The target is a protein-tyrosine-phosphatase from Bacillota.

Target sequence: MIDIHSHILPGVDDGAKDAEVARRMAERYREAGVAEVVCTPHMDAEHRDPAPLKEAFAAFQESMRSVPVRFYLGSEIYYYPGMADDLAAGKLLPFGGSRTVLVEFSTRQETEIADIVYDLGVAGYRPIVAHIERYWYLKKEDYFLIRESGGRIQINAGAFAHEHTAKTAMFLLKQKLVDAIASDAHDDVRRPVDFALAQKTVRRKFPRQYKALFESDFRTFTEDN

Starting binder: RRRRRRRRRRRRRRNFERLRRLPKEEYEAEKEAFEAIKEILEKAEKKSDDEGKEELEEMIEEVDDELEDVKDNYEDVEKILNKLIKQS

Here is the predicted structure of the unmutated complex.
Amino acid sequence: MIDIHSHILPGVDDGAKDAEVARRMAERYREAGVAEVVCTPHMDAEHRDPAPLKEAFAAFQESMRSVPVRFYLGSEIYYYPGMADDLAAGKLLPFGGSRTVLVEFSTRQETEIADIVYDLGVAGYRPIVAHIERYWYLKKEDYFLIRESGGRIQINAGAFAHEHTAKTAMFLLKQKLVDAIASDAHDDVRRPVDFALAQKTVRRKFPRQYKALFESDFRTFTEDN
Amino acid sequence: RRRRRRRRRRRRRRNFERLRRLPKEEYEAEKEAFEAIKEILEKAEKKSDDEGKEELEEMIEEVDDELEDVKDNYEDVEKILNKLIKQS
Repeated sequence: MIDIHSHILPGVDDGAKDAEVARRMAERYREAGVAEVVCTPHMDAEHRDPAPLKEAFAAFQESMRSVPVRFYLGSEIYYYPGMADDLAAGKLLPFGGSRTVLVEFSTRQETEIADIVYDLGVAGYRPIVAHIERYWYLKKEDYFLIRESGGRIQINAGAFAHEHTAKTAMFLLKQKLVDAIASDAHDDVRRPVDFALAQKTVRRKFPRQYKALFESDFRTFTEDN
Repeated sequence: RRRRRRRRRRRRRRNFERLRRLPKEEYEAEKEAFEAIKEILEKAEKKSDDEGKEELEEMIEEVDDELEDVKDNYEDVEKILNKLIKQS
């Protein structure tokens, strides 16, 4: 089981504030049976220097040597014009140096996500749309168009806890449009590592998708297939 | 630019036309499976006592509900894909 969306890296964004919080989050991963985690700190047009993140990751990885969880470094990139150029220049962090990128969009202003996903694909990247259920302006057709444009779709495990986002998550699962269910965890209290409701829901209502969604690995997201 | 957009639109249309075939095949397979289950339940109902008939009738209703859900989902997906094909 892999979590591809986690703000566990301490002291670098609005996620884990320090090493103590990050360690408690890592224990939650171990308890949940998560074997692999992609650390995805925020990056954007104003924060496009990977060096501090790499330094924080090296220290974090050393501190987690005793934890039976494999950590990878990526980022959650807030889309901006020029993102593809900055990726090519090595200023942003794909998943483990691969072509796979986790991309966030505005939740307030309508955004042509499928067109951006297509353009990133043309630039040689494999975009994953972060927490797609949060983009209120997307219609059902847009999910199919995003997939056709070369995008993969990630939903938050917490989406199942709220009526509106649960309806979106259930629709996407029914159409086999979900590539990942991830925690988007930021701490151990308000936004914790918690897959329980998502696992229960998928096991009960979509049992044939359970293995693909909860027993995938890093190579599932970073290899061309 | 117009040539690139036209090629993208044609590829997108072909992709959705191809994709539209898969939901139909899945629908027909699921429908056939549930109809086979329903037939088995109906035969068992005819051979059962009053208590067994009541339980089997409830199970048949659940299969009918599943058949309606499978049909509704297929019709919704077909409508969405037809709209995307028309827009392409």

All structures and binding effects described here are predicted by computation, and none has been measured in a lab.

Provided L19→M + E62→D is present, the binder's hold on the target is predicted to tighten. L19, in the binder's first helix, only grazes the target's F144, whereas the longer, more flexible methionine lies against target R147 and E148. Position 62, in the second helix, has no lasting contact either way, so methionine is the likelier cause, though it isn't tested alone. Elsewhere, binder R12 gains a hydrogen bond to target S149, binder V77 meets target F171, and binder K83 stops packing against target E141. This variant becomes the parent, the design that further changes build on.

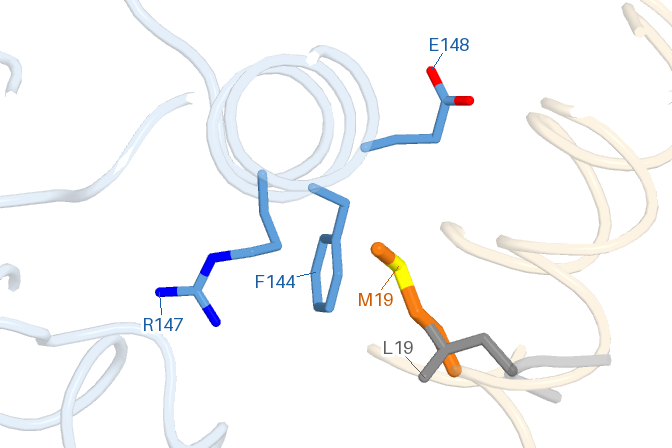
L19→M beside target F144, R147 and E148, with the old side chain in gray, the new one in orange and the target's residues in blue. Dashes in these pictures mark polar contacts in a single prediction; only those that persist from model to model count as bonds in the text.

R12→S + F16→Y + E30→Y is evaluated for its effect on binding, and the computed call is strongly unfavorable. In the parent, binder R12 rests on target L145 and E148, forms a salt bridge with E148 and hydrogen-bonds to S149. Binder F16 covers target F144, L145 and E148, while binder E30 just brushes K174. The variant can't be placed reliably on the target, so its new contacts are unknown. Serine lacks arginine's reach and charge, which makes it a reasonable suspect, but either tyrosine could contribute. The parent stays.

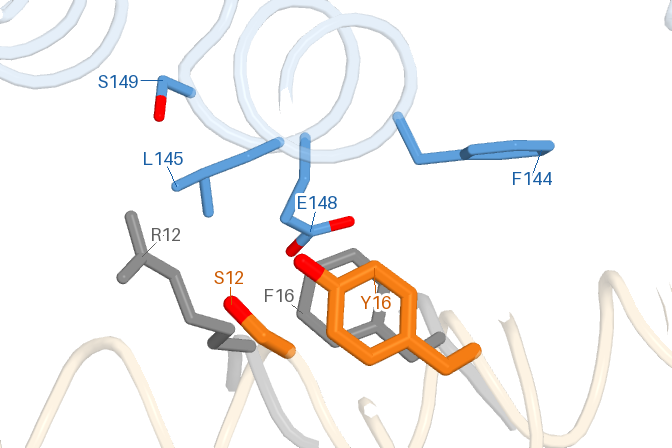
F16→Y and R12→S with target F144, L145, E148 and S149.

With N15→I + V70→I + L81→F, the predicted association seems to deteriorate sharply. Binder N15 sits against target E148 and hydrogen-bonds to it, something an isoleucine side chain cannot do. In the second helix, V70 lightly touches target K174 and L81 leans on F144. No dependable binding arrangement emerges. Putting a hydrocarbon next to a carboxylate may be costly, but the added bulk at 70 and 81 can't be ruled out, and none of the changes is kept.

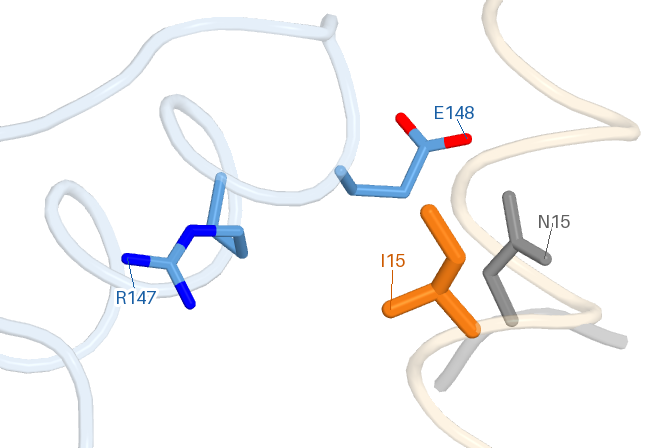
N15→I near target R147 and E148, with the variant laid onto the parent's pose.

Provided E30→D + L84→V is present, the modelled hold loosens a great deal. Both changes shorten a side chain. Binder E30 hardly reaches target K174, but L84, near the end of the second helix, nestles against E141 and L145. Valine is shorter and less comfortable in a helix, so it may fail to fill that spot. This is only an inference, since the variant has no trustworthy placement to inspect. The parent is unchanged.

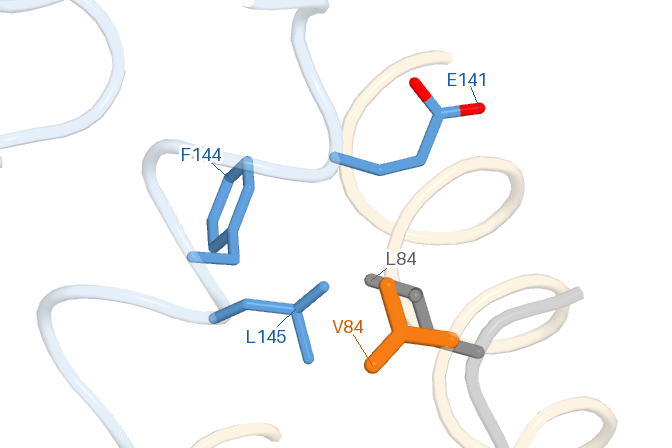
L84→V with target E141, F144 and L145.

For F16→Q + E26→D + E30→K, the predicted call on binding is strongly unfavorable. Glutamine puts a polar amide where binder F16 covers target F144, L145 and E148. Aspartate shortens binder E26, which forms a salt bridge with K176 in a target loop, and lysine at 30 brings positive charge toward target K174. Any of these could hurt, and with the binding arrangement unresolved, the contacts can't tell them apart. All are dropped.

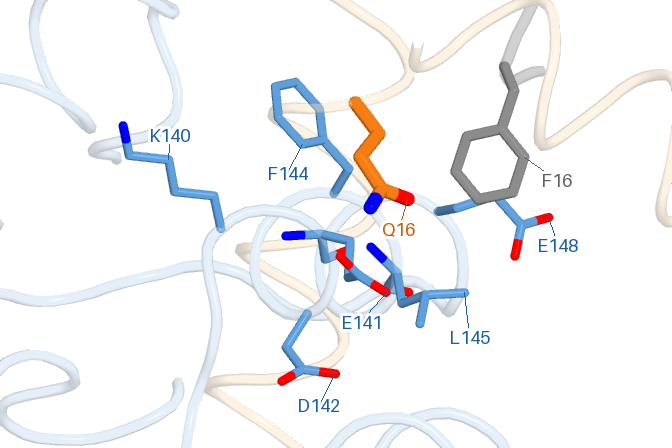
F16→Q laid onto the parent's pose, near target residues including F144, L145 and E148.

With R11→W + E26→K + V77→A, the association seems to become much weaker in the prediction. Binder R11 only skims target E148, E26 pairs with K176, and V77 sits against F171 and Q175. Again the model finds no convincing placement. The simplest reading is that E26→K turns an attraction to K176 into a repulsion, although the bulky tryptophan and the smaller alanine aren't tested separately. The parent stands.

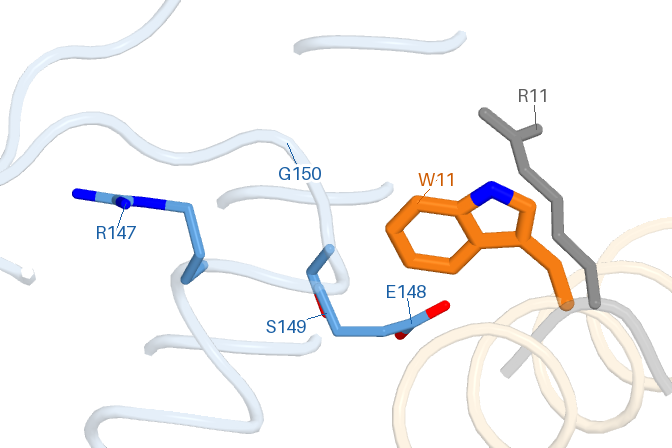
R11→W laid onto the parent's pose, beside target R147, E148, S149 and G150.

Provided I80→Y + L84→M is present, the hold is expected to loosen markedly. These binder positions lie a turn apart on the second helix, with I80 against target K140, E141 and F144, and L84 against E141 and L145. Where the variant would sit is uncertain. A rigid tyrosine ring may not fit the space isoleucine occupies, and methionine may match the neighboring surface less well than leucine. Neither change is carried forward.

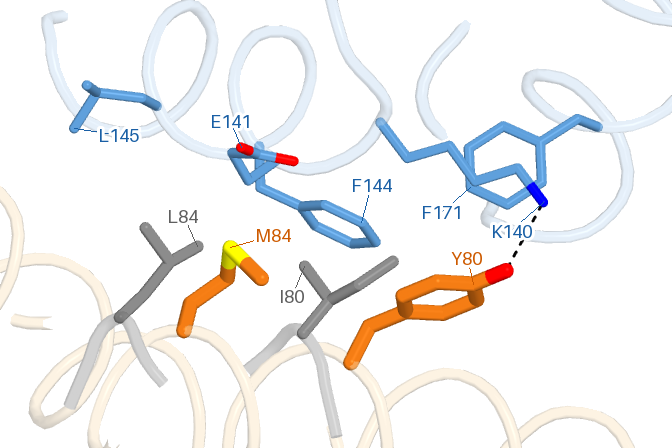
I80→Y and L84→M with target K140, E141, F144, L145 and F171.

When N15→K + I80→W is evaluated, the computed verdict is strongly unfavorable. Lysine might look like a good partner for target E148, but it replaces the short amide that hydrogen-bonds there, and target R147 is close by. Tryptophan puts an even larger ring where binder I80 meets K140, E141 and F144. With no credible complex to examine, crowding at 80 remains an inference, though it fits the tyrosine result too. The parent stays.

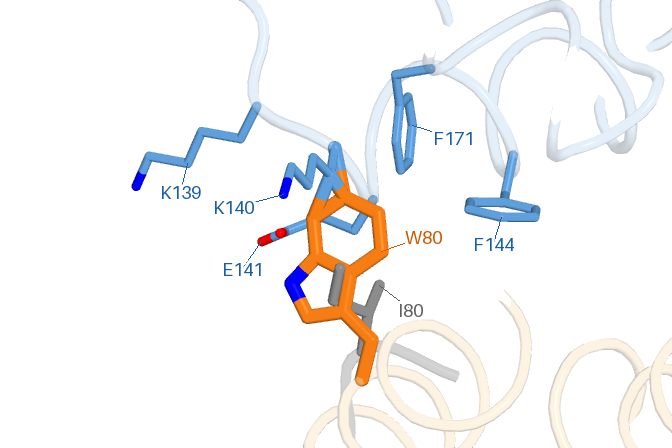
I80→W with target K139, K140, E141, F144 and F171.

With R11→K + F16→L + L81→Y, the predicted association seems to improve. Binder position 11 remains marginal, with lysine brushing target Y118 as well as E148. L16 keeps F16's contact with E148 but gives up F144 and L145, and Y81 lies against F144 as leucine did. Elsewhere, binder E30 gains a salt bridge to target R208 and K83 settles back against E141, while R12 loses its bond to S149 and V77 leaves F171. Perhaps a smaller residue at 16 and a ring at 81 share the space around F144 better, but no single change can be credited. This is the new parent.

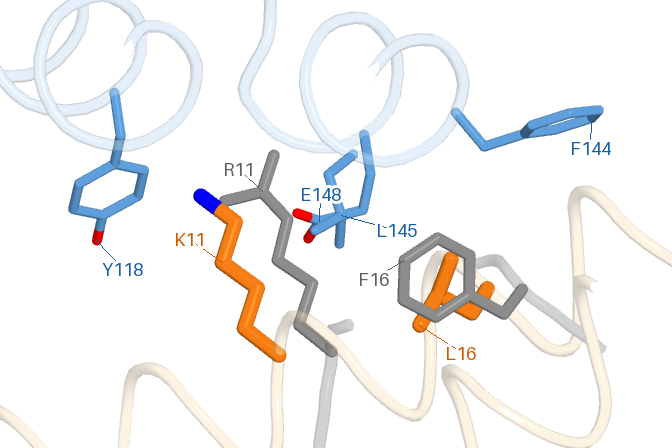
F16→L and R11→K with target Y118, F144, L145 and E148.

Provided A33→E + V77→A is present, the hold is predicted to tighten substantially. Binder A33 has no persistent contact, and glutamate there just reaches target R208, adding negative charge near a basic side chain. V77 rests on target Q175, whereas A77 rests on F144. Binder E30 also gains a salt bridge to K176, and N73's hydrogen bond to Q175 now involves the backbone. A small residue at 77 may let the second helix seat more snugly, although E33 could share the credit. V77→A was also in an earlier, much weaker variant, so its companions or its parent evidently matter. Both changes are carried forward.

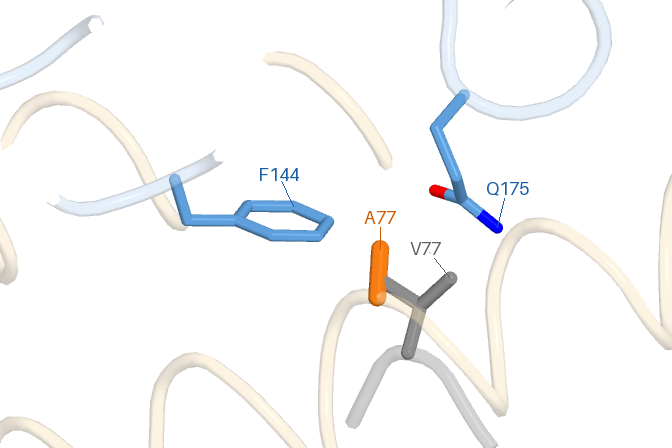
V77→A with target F144 and Q175.

N15→K + E30→M is assessed against this new parent, and the predicted call is strongly unfavorable. Binder E30 now lies against target R208 and forms salt bridges with both it and K176, which neutral methionine cannot do. Lysine again removes the amide that binder N15 offers to E148. The variant has no reliable placement, and either loss could account for that. Neither change is kept.

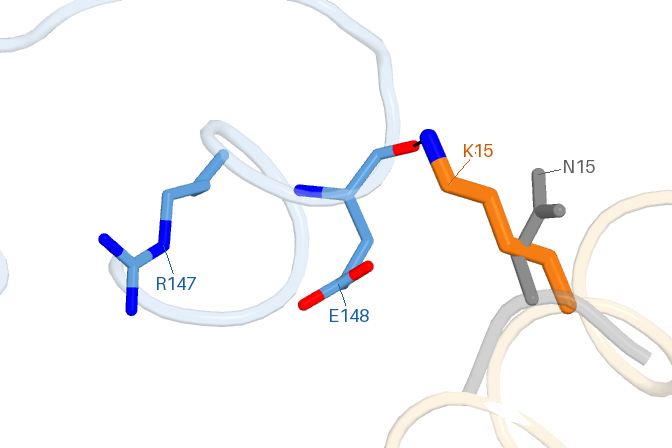
N15→K beside target R147 and E148.

With K11→Y + I80→A, the modelled association seems to deteriorate badly. Tyrosine turns binder K11's glancing contact with target Y118 into real packing. A80 still touches E141 and F144, but with much less side chain than isoleucine. Meanwhile binder R8 abandons target E148 and S149 for salt bridges with D115 and D119, and R12 no longer lies against E148. My reading is that thinner packing at 80 and the shifted arginines outweigh the new aromatic contact. The parent stays.

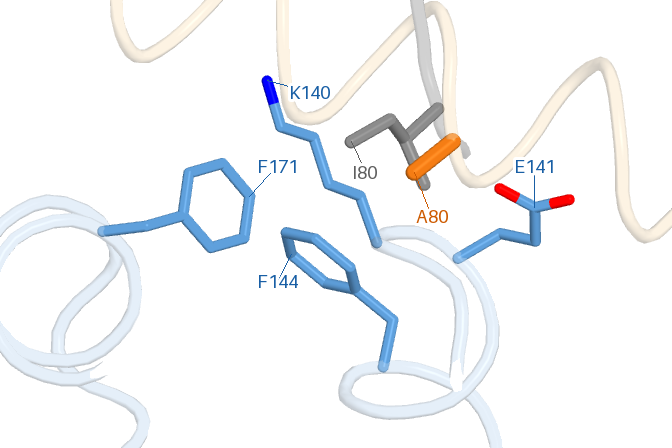
I80→A with target K140, E141, F144 and F171.

Provided R12→E + A77→K is present, the computed hold becomes far looser. In the parent, binder R12 forms salt bridges with target D115 and E148 and rests on L145, so glutamate would face two like charges. Lysine at 77 puts a long, charged side chain where a methyl group meets target F144. Both look like poor matches, but the model can't settle on an arrangement that would show which matters more. Both are dropped.

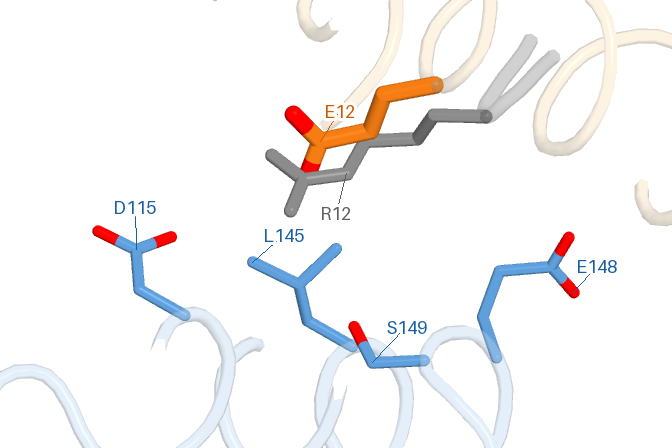
R12→E with target D115, L145, E148 and S149.

For M19→R + N73→Y + A77→S, the predicted effect on binding is strongly unfavorable. Binder R19 keeps methionine's contact with target E148 but brings its positive charge close to R147. Y73 lies against target Q175 and K176, giving up N73's contact with K174 and the backbone hydrogen bond to Q175. S77 still meets F144, now with a polar hydroxyl. Binder R8 again swaps E148 and S149 for D119, and R12 loses its packing on E148. Repulsion at 19 and the lost bond at 73 are both plausible causes. The parent is retained.

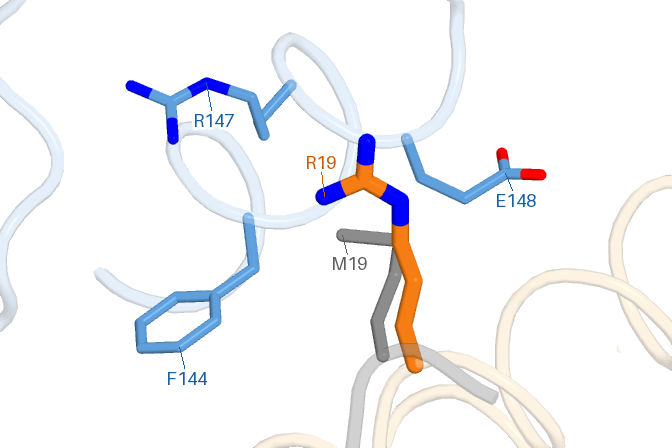
M19→R with target F144, R147 and E148.

With E26→D + I80→A, the association seems to weaken greatly in the model. Binder E26 lies along target K176 and forms a salt bridge with it, while aspartate makes no lasting contact, presumably because it is too short. A80 again touches E141 and F144, and the same shift of binder R8 and R12 appears. That shift also occurs with I80 intact, so it isn't specific to this alanine. Both variants carrying A80 fare much worse, which suggests that size matters here, though the change is never made alone. The parent stays.

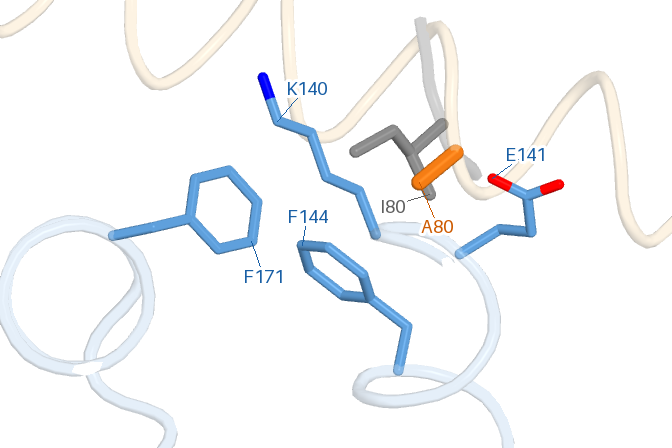
I80→A among target K140, E141, F144 and F171.

Provided E30→D + K38→L + K43→A is present, the predicted hold stays about the same. Binder D30 keeps the salt bridge to target R208 but loses the one to K176, along with E30's packing against R208. Positions 38 and 43 make no sustained contact before or after. A shorter acid therefore seems tolerable at 30, which points toward L84→V as the trouble in the earlier E30→D variant, although that had a different parent. With no clear gain, the changes aren't kept.

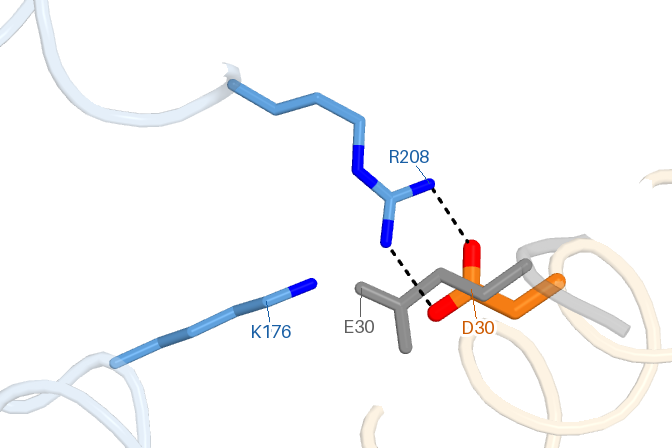
E30→D with target K176 and R208.

N73→E + L84→Y is evaluated, and the computed call is strongly unfavorable. Binder N73 sits against target K174 and has the backbone hydrogen bond to Q175, while L84 fits against E141 and L145. Glutamate would seem to suit the nearby lysines, so charge doesn't explain the result, and tyrosine may simply be too large at 84. The variant can't be positioned with any certainty, which leaves the cause open. The parent stands.

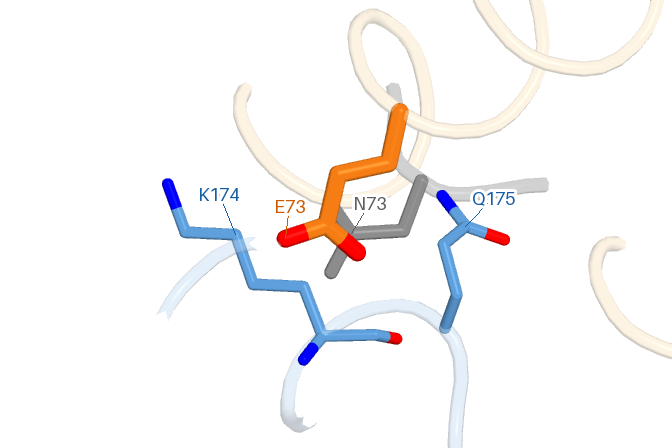
N73→E laid onto the parent's pose, beside target K174 and Q175.

The best design overall is the one produced by A33→E + V77→A. It carries R11→K + F16→L + L19→M + A33→E + E62→D + V77→A + L81→Y, and it is predicted to bind far better than the starting design, with a confidently modelled interface.

Final binder: RRRRRRRRRRKRRRNLERMRRLPKEEYEAEKEEFEAIKEILEKAEKKSDDEGKEELEEMIEDVDDELEDVKDNYEDAEKIYNKLIKQS

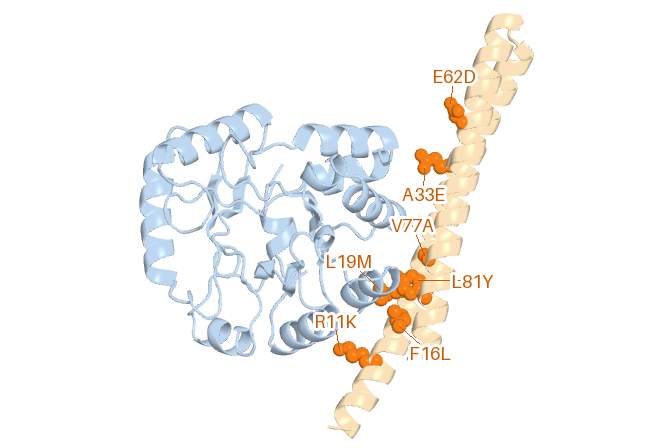
The whole final complex, with the target in pale blue, the binder in pale orange and the side chains that differ from the start as orange spheres.

So what does this target want? Most changes were tested in groups, so the preferences at single positions are inferences. Around target E148, the predictions favor arginines at binder positions 8 and 12, with R12 also reaching D115, and a short hydrogen-bonding amide at 15. They favor uncharged, hydrophobic side chains alongside these, namely leucine at 16 and methionine at 19, next to target R147.

At the target's E141, F144 and L145, the predictions favor a close fit from the second helix: small alanine at 77, medium aliphatic side chains at 80 and 84, and room for tyrosine at 81, with K83 pairing with E141. Toward the target's basic K176 and R208 they favor acids, meaning full-length glutamate at 26, either acid at 30 and possibly glutamate at 33. Asparagine at 73 suits K174 and Q175.

The predictions argue against reversing the charge at 12 or 26, removing the acid at 30, placing positive charge at 15, 19 or 77, and putting large rings at 73, 80 or 84. They also discourage trimming the side chains at 26, 80 and 84.